Point mutations in a nanobody designed against a Corynebacterium glutaredoxin domain-containing protein

The starting design was a 126-residue nanobody (VHH) that met its target, a glutaredoxin domain-containing protein from an unclassified Corynebacterium, almost entirely through CDR3. All structures and outcomes described here were computed, not measured.

Target sequence: MTYHATVYSAPGCQRCRITALQLQKMGVDTTTVQIADHPDKAADMRARGELTLPLVEVSDEDGERFRWTDMRKDNLDALKALVNT

Starting design: QVQLQESGGGLVQAGGSLRLSCAASGGTFDIDSMAWFRQAPGKAREFAAGINWYDGSTDYEDSVKGRFTISRDNAKNTMYLQMNSLKPEDTAVYYCAATYMQLYGKFDHEALYKYWGKGTQVTVSS

Here is the predicted structure of the unmutated complex.
């Protein structure tokens, strides 16, 4: 199973940079984009009460599978374990 | 730190019903997906049912589809598993599991779940 991650970031977001690096280090194909270029994603975060970047979306061949916001070490650890199976 | 407590297990005759509960406490507003796994004697633990806490979408293992219904009560931070038409094959320890990851399908990978309950025994007699 091949996963791709999109990390929605903003200038100066260290949590976003660390998250993207950890995803790349575990072998997940990772694209970082600016949240300002995706107002629909920013609006979705506001509707969900999610106030802190990054927004992370992970997809496979069949579509989006996992989503979270903020820097979440537990989610990165879980995804790393999944990728290694 | 999230704590999960299962309840509602017990002994029931084949064809009967049970309702399992999993109460979550300790930082629970961050939980985004939950699931029930089960482990029958001498077998590996397997996925039974999962729910996305945000949008309420669900998934089920094929052997329980149509008989089991997973649901949630956000006000109580509690997930339920309504188990109908129980069979002896459903005998297992049932575990509640939780993650901060929003899952869209793929509920069945144990590695995704950070927090686990201690399990509740369900025994279905013939």
């Amino acid at each position: 199973m091949t996963y791709h991650a999109t990390v929605y970031s903003a200038p100066g977001c260290q949590r976003c940079r660390i998250t993207a690096l950890q995803l790349q280090k575990m072998g997940v194909d990772t694209t970082t984009v600016q949240i300002a270029d995706h107002p629909d994603k920013a609006a979705d975060m506001r509707a969900r009460g999610e106030l802190t970047l990054p927004l992370v979306e992970v997809s496979d061949e069949d579509g989006e599978r996992f989503r979270w916001t903020d820097m979440r070490k537990d989610n990165l650890d879980a995804l790393k374990a999944l990728v290694n199976t | 730190q999230v704590q999960l407590q299962e309840s509602g297990g017990g002994l029931v005759q084949a064809g009967g019903s049970l309702r399992l509960s999993c109460a979550a406490s300790g930082g629970t507003f961050d939980i985004d997906s939950m699931a029930w796994f089960r482990q029958a004697p001498g077998k590996a633990r397997e996925f039974a049912a999962g729910i996305n806490w945000y949008d309420g979408s669900t998934d089920y293992e094929d052997s329980v589809k149509g008989r089991f219904t997973i649901s949630r009560d956000n006000a109580k931070n509690t997930m339920y598993l309504q188990m109908n038409s129980l069979k002896p094959e459903d005998t297992a320890v049932y575990y509640c599991a939780a993650t901060y990851m929003q899952l869209y399908g793929k509920f069945d990978h144990e590695a995704l779940y950070k927090y686990w309950g201690k399990g509740t025994q369900v025994t279905v007699s013939s």

Numbering is sequential along each chain, without an antibody scheme, and residues from 100 upward all belong to the binder's CDR3. Gln102 and Tyr104 paired their backbones with Arg67 and Arg65 of a target strand, and both hydrogen-bonded to the target's Arg48. Met101, Leu103, Lys106 and Leu112 surrounded Phe66 on that strand, while His109, Ala111 and Lys114 reached the helical residues Leu82, Ala81 and Asp74. Each trial was compared with the parent, the best design up to that point.

The binder with Leu112→Arg was predicted to underperform the parent by a wide margin. Leu112 had rested against the target's Phe66 and Leu82, and the mutant could not be placed reliably. A long, charged side chain probably suited this hydrophobic patch poorly.

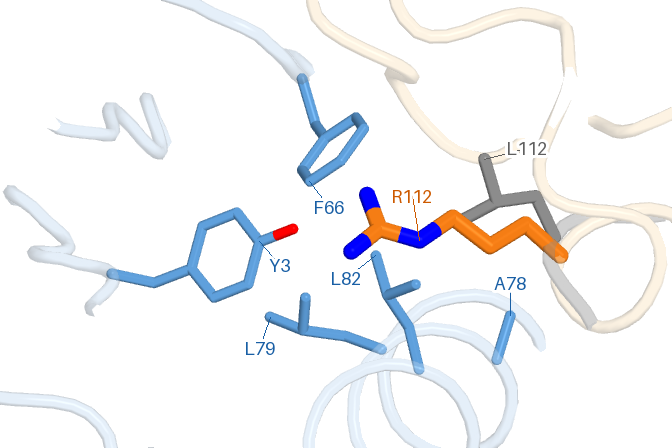
Leu112→Arg, overlaid on the parent's pose near Phe66, Ala78 and Leu82, with the old side chain gray, the new one orange and target residues blue. Dashes in these pictures mark polar contacts in a single prediction; only those that persist from model to model count as bonds in the text.

The Leu103→Glu mutant looked like a large step backward in the predictions. Leu103 had lain against the target's Phe66, whereas glutamate gave no dependable binding geometry. A carboxylate beside that ring would likely shed water without gaining a compensating partner.

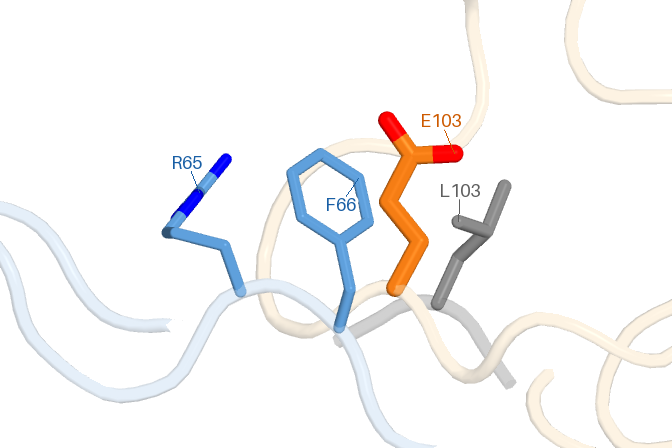
Leu103→Glu with target Arg65 and Phe66.

With Met101→Tyr, binding was expected to decrease sharply relative to the parent. Met101 had nestled among the target's Phe66, Trp68 and Asn75, and the mutant's position was uncertain. A rigid ring may have been unable to occupy a space that flexible methionine fitted.

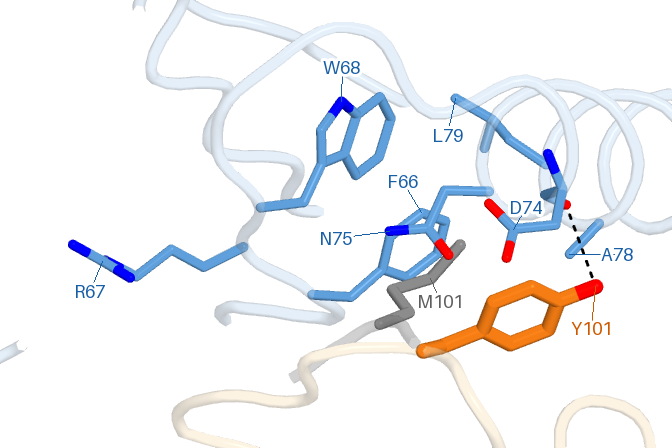
Met101→Tyr with target Phe66, Trp68 and Asn75.

The binder with Met101→Lys was predicted to fall far short of the parent. No trustworthy arrangement replaced the methionine's contacts. Lysine is similarly slender and flexible but charged, so the two substitutions together suggested that this site needed both a suitable shape and a nonpolar side chain.

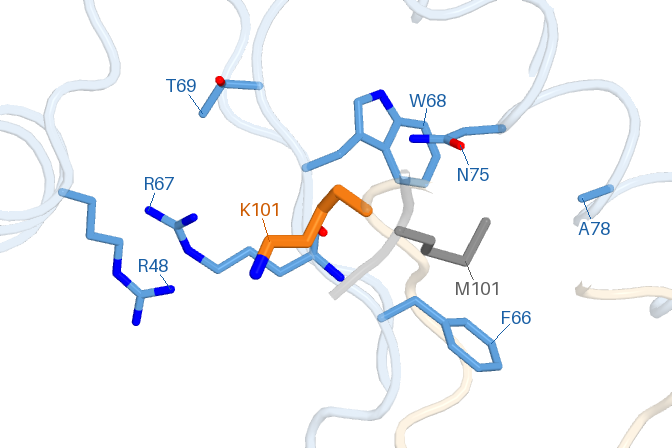
Met101→Lys, overlaid on the parent's pose near target Phe66, Trp68 and Asn75.

The Tyr104→Leu mutant appeared to be a setback for predicted binding. Tyr104 had spanned the target's Glu64, Arg65 and Arg67 and hydrogen-bonded to Arg48, while the mutant had no well-defined placement. Leucine lacks both the ring and the hydroxyl, and this trial could not separate their contributions.

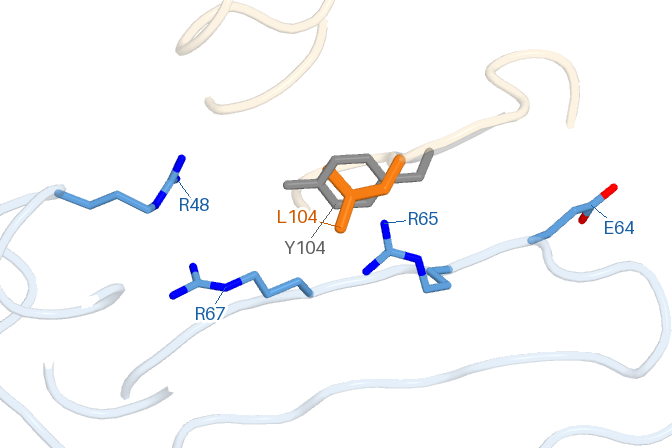
Tyr104→Leu with target Arg48, Glu64, Arg65 and Arg67.

For Ala111→Val, binding was expected to increase, and this variant became the parent. Alanine had touched only the target's Ala81; valine also reached Leu82, and the neighboring Leu112 gained contact with Ala78. The added methyl groups plausibly covered more of the nonpolar helix surface.

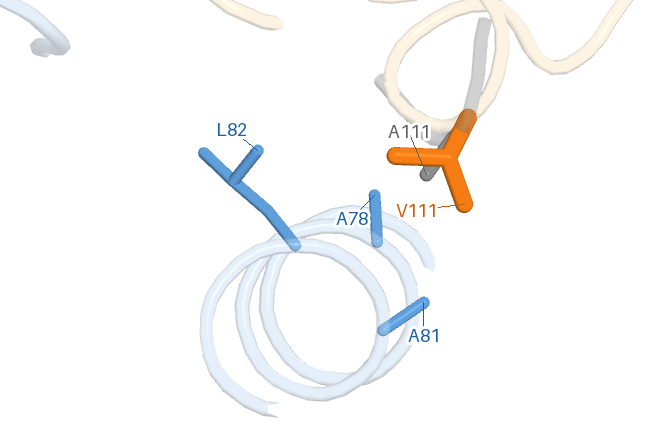
Ala111→Val with target Ala78, Ala81 and Leu82.

The binder with Leu103→Ile was predicted to outbind the parent and replaced it. Both isomers lay against the target's Phe66. Tyr104 gained contact with Arg67 but lost a backbone hydrogen bond to Arg65, while Lys106 drew away from Phe66 and Leu112 from Ala78. These shifts did not explain the gain, although β-branched isoleucine may have favored the extended backbone needed for strand pairing.

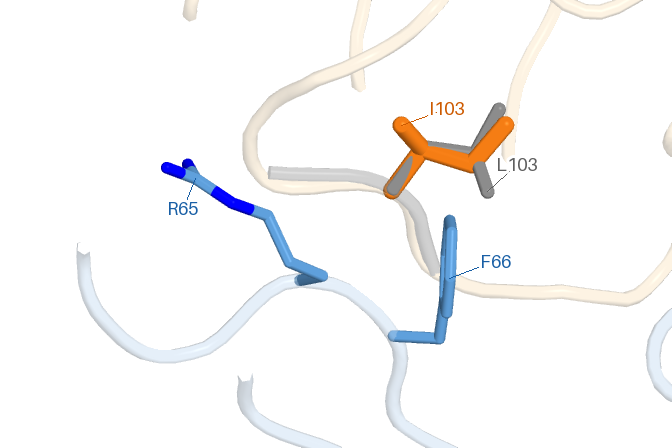
Leu103→Ile with target Arg65 and Phe66.

The Leu112→Pro mutant looked like a major loss in the models. Leucine had pressed against the target's Phe66, but proline only grazed Phe66 and Ala78. Val111 gained contact with Ala78, yet Tyr104 left Arg67 and the salt bridge from Lys114 to Asp74 disappeared. Proline was probably too short and constrained the loop; like arginine, it failed to supply leucine's nonpolar bulk.

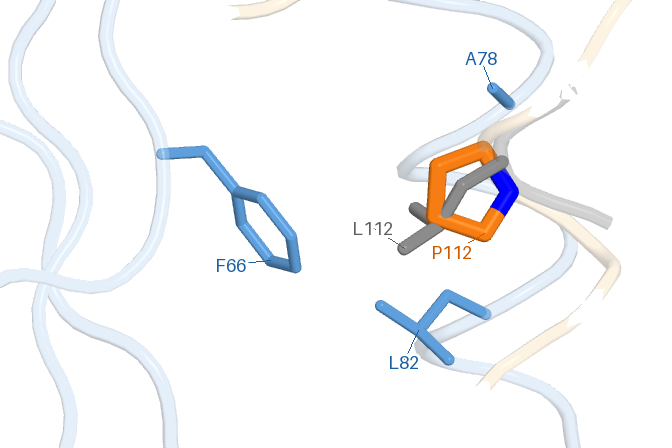
Leu112→Pro with target Phe66, Ala78 and Leu82.

With Tyr104→Phe, binding was expected to stay level, so the parent was kept. Phenylalanine preserved the strand contacts and added contact with the target's Phe66 and a backbone hydrogen bond to Arg65. The hydrogen bond to Arg48 was lost, as were side-chain bonds from Gln102 to Glu50 and Arg67. The ring thus appeared to matter more than the hydroxyl.

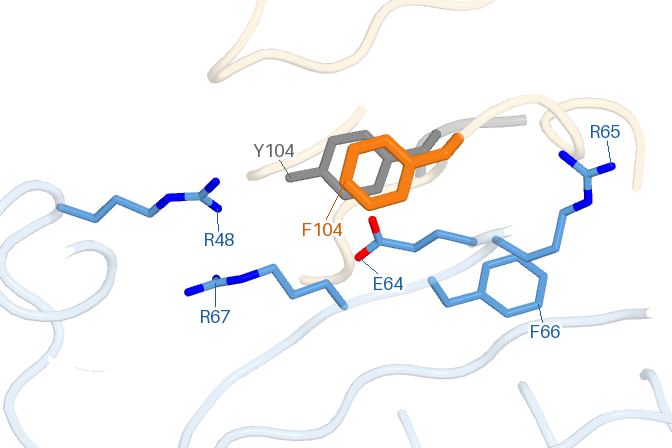
Tyr104→Phe with target Arg48 and Glu64 through Arg67.

The binder with His109→Met was predicted to match the parent and was not carried forward. Methionine retained histidine's contact with the target's Leu82 and extended to Phe66. The extra hydrophobic contact brought no evident benefit, perhaps because the position lay at the rim of the interface.

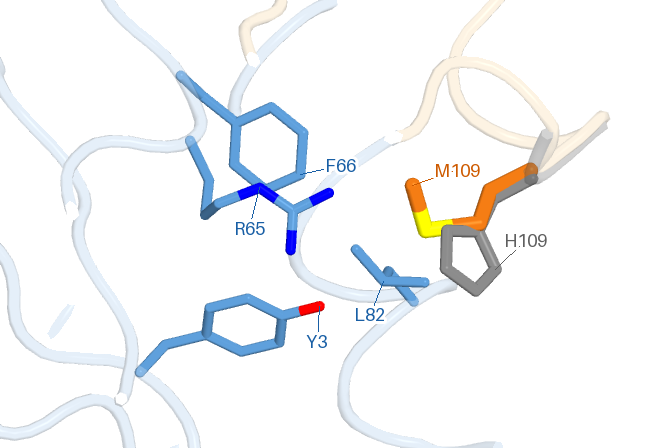
His109→Met with target Phe66 and Leu82.

Tyr104→Leu, now made in the parent carrying Ile103 and Val111, looked like a large step backward computationally. Leucine kept its contact and backbone pairing with the target's Arg65 but lost Arg48, Glu64 and Arg67. Gln102's side-chain bonds to Glu50 and Arg67 and the Lys114 salt bridge also went, and new contacts from Lys106 and His109 to Glu64 did not compensate. Since phenylalanine had tolerated the same Arg48 and Gln102 losses, the missing flat ring was the likelier cause.

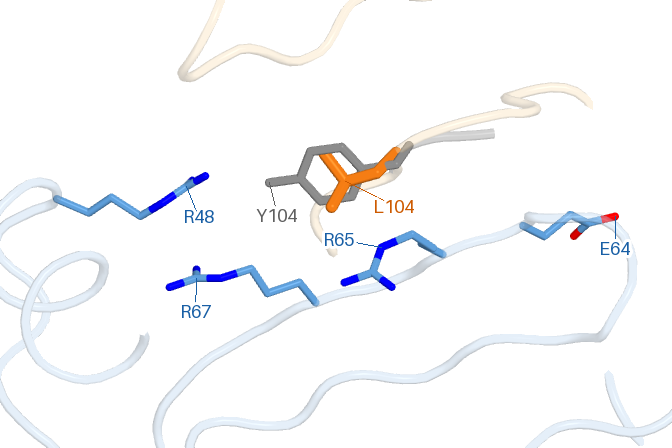
Tyr104→Leu with target Arg48, Glu64, Arg65 and Arg67.

For Tyr100→His, binding was expected to rise, and the variant was adopted as the parent. Tyrosine had leaned on the target's Asp74, whereas histidine lay against Arg72 and formed a backbone hydrogen bond with Asn75. Tyr104 lost its contact with Arg67. The smaller ring may have let the loop settle closer to this polar region.

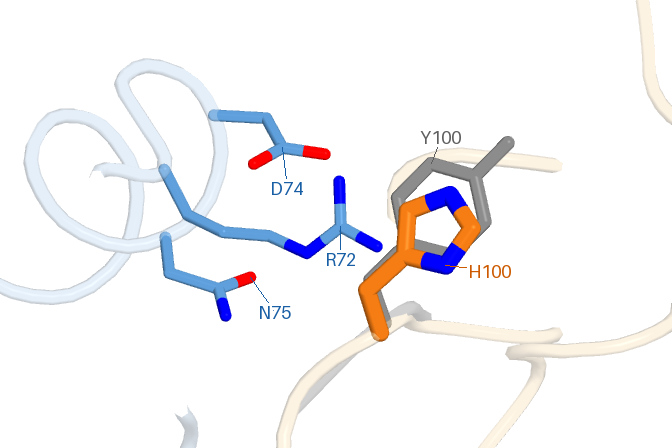
Tyr100→His with target Arg72, Asp74 and Asn75.

The binder with Tyr54→Leu, in CDR2, was predicted to perform about as well as the parent, which was retained. Tyrosine had rested on the target's Arg48, which leucine hardly reached, and Tyr104 regained Arg67. The CDR2 contact therefore seemed to contribute little, or its loss was offset.

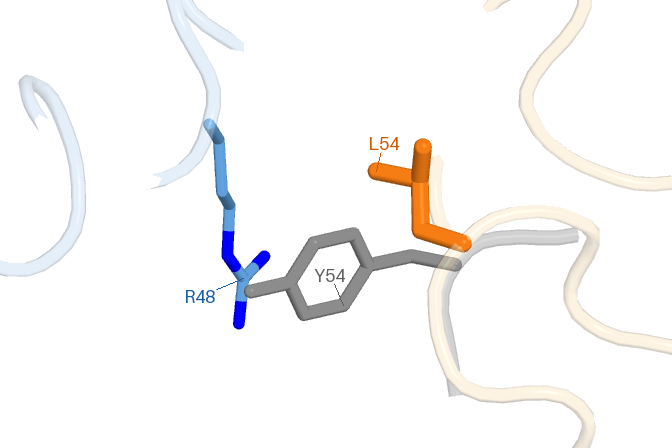
Tyr54→Leu with target Arg48.

The His109→Trp mutant made no clear difference in the predictions and was set aside. The indole added the target's Arg65 and Phe66 to the existing Leu82 contact, and Leu112 picked up Ala78 and Leu82. As with methionine, broader contact from this position did not improve modelled binding.

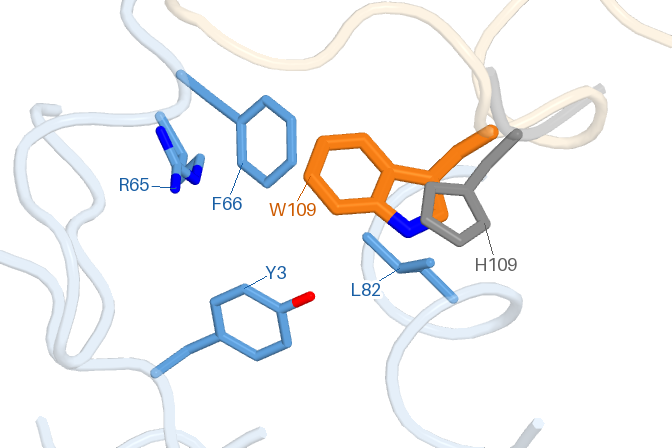
His109→Trp with target Arg65, Phe66 and Leu82.

With His109→Arg, binding was expected to remain unchanged, and the parent stood. Arginine touched the target's Leu82 as histidine had, while Tyr104 gained Arg67 and Lys106 gained Phe66. Tolerance of aliphatic, aromatic and charged side chains suggested a partly exposed position, where a charge could stay in water.

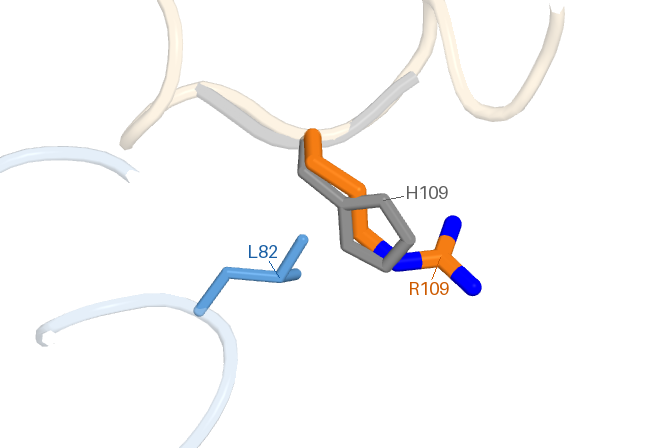
His109→Arg with target Leu82.

The binder with Lys106→Arg was predicted to equal the parent and was not kept. Lysine had lain along the target's Arg65, and arginine only brushed it. The lysine's initial salt bridge to Asp60 was already absent from the parent, so the exchange probably had little to disturb.

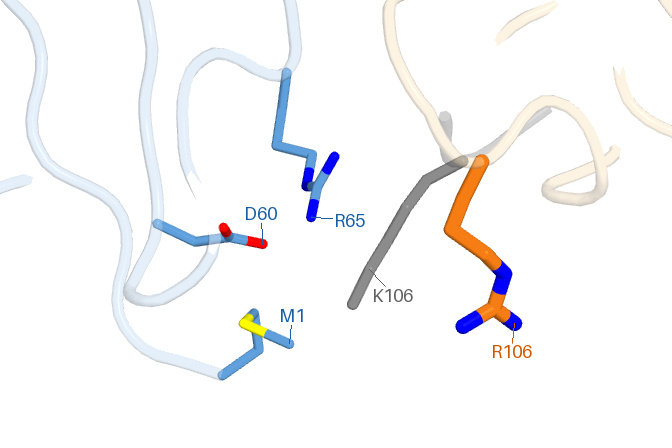
Lys106→Arg with target Asp60 and Arg65.

Tyr104→Phe, repeated in the parent carrying His100, looked neutral in the models, and tyrosine stayed. The ring gained contact with the target's Phe66 and Arg67 and the backbone bonds to Arg65 held, while the Arg48 hydrogen bond and Gln102's side-chain bonds to Glu50 and Arg67 were again lost. Added packing may have balanced the lost polar interactions.

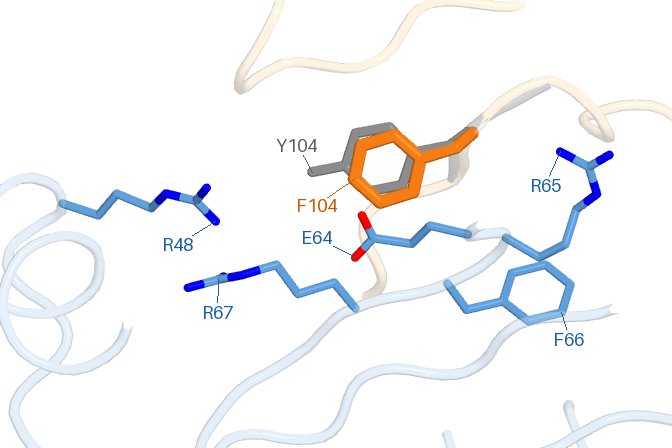
Tyr104→Phe with target Arg48 and Glu64 through Arg67.

The best design overall carried Tyr100→His/Leu103→Ile/Ala111→Val and was predicted to bind far better than the starting design. Its modelled interface was well defined and included a salt bridge from Asp30 in CDR1 to the target's Arg72.

Final design: QVQLQESGGGLVQAGGSLRLSCAASGGTFDIDSMAWFRQAPGKAREFAAGINWYDGSTDYEDSVKGRFTISRDNAKNTMYLQMNSLKPEDTAVYYCAATHMQIYGKFDHEVLYKYWGKGTQVTVSS

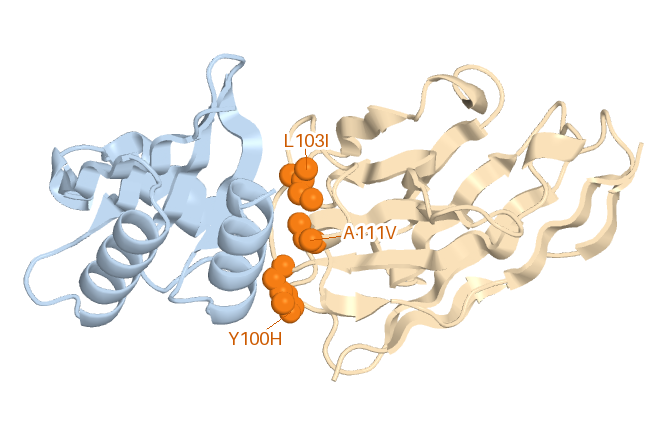
The final complex, with the target pale blue, the binder pale orange and the side chains that differ from the start as orange spheres.

Overall, the predictions favored a CDR3 that paired with the target strand at Arg65 and Arg67 and enclosed Phe66 in nonpolar side chains. On the binder, this meant flexible methionine at 101, isoleucine at 103 and leucine at 112, with valine at 111 covering the target's Ala81 and Leu82. Position 104 called for an aromatic ring, with or without a hydroxyl, and histidine was preferred to tyrosine at 100, beside the target's Arg72 and Asn75. Gln102 and Lys114 supplied polar contacts but were never varied, and binder positions 54, 106 and 109 accepted the substitutions tried without gain. The changes to avoid, according to the predictions, were lysine or tyrosine at 101, glutamate at 103, leucine at 104, and arginine or proline at 112.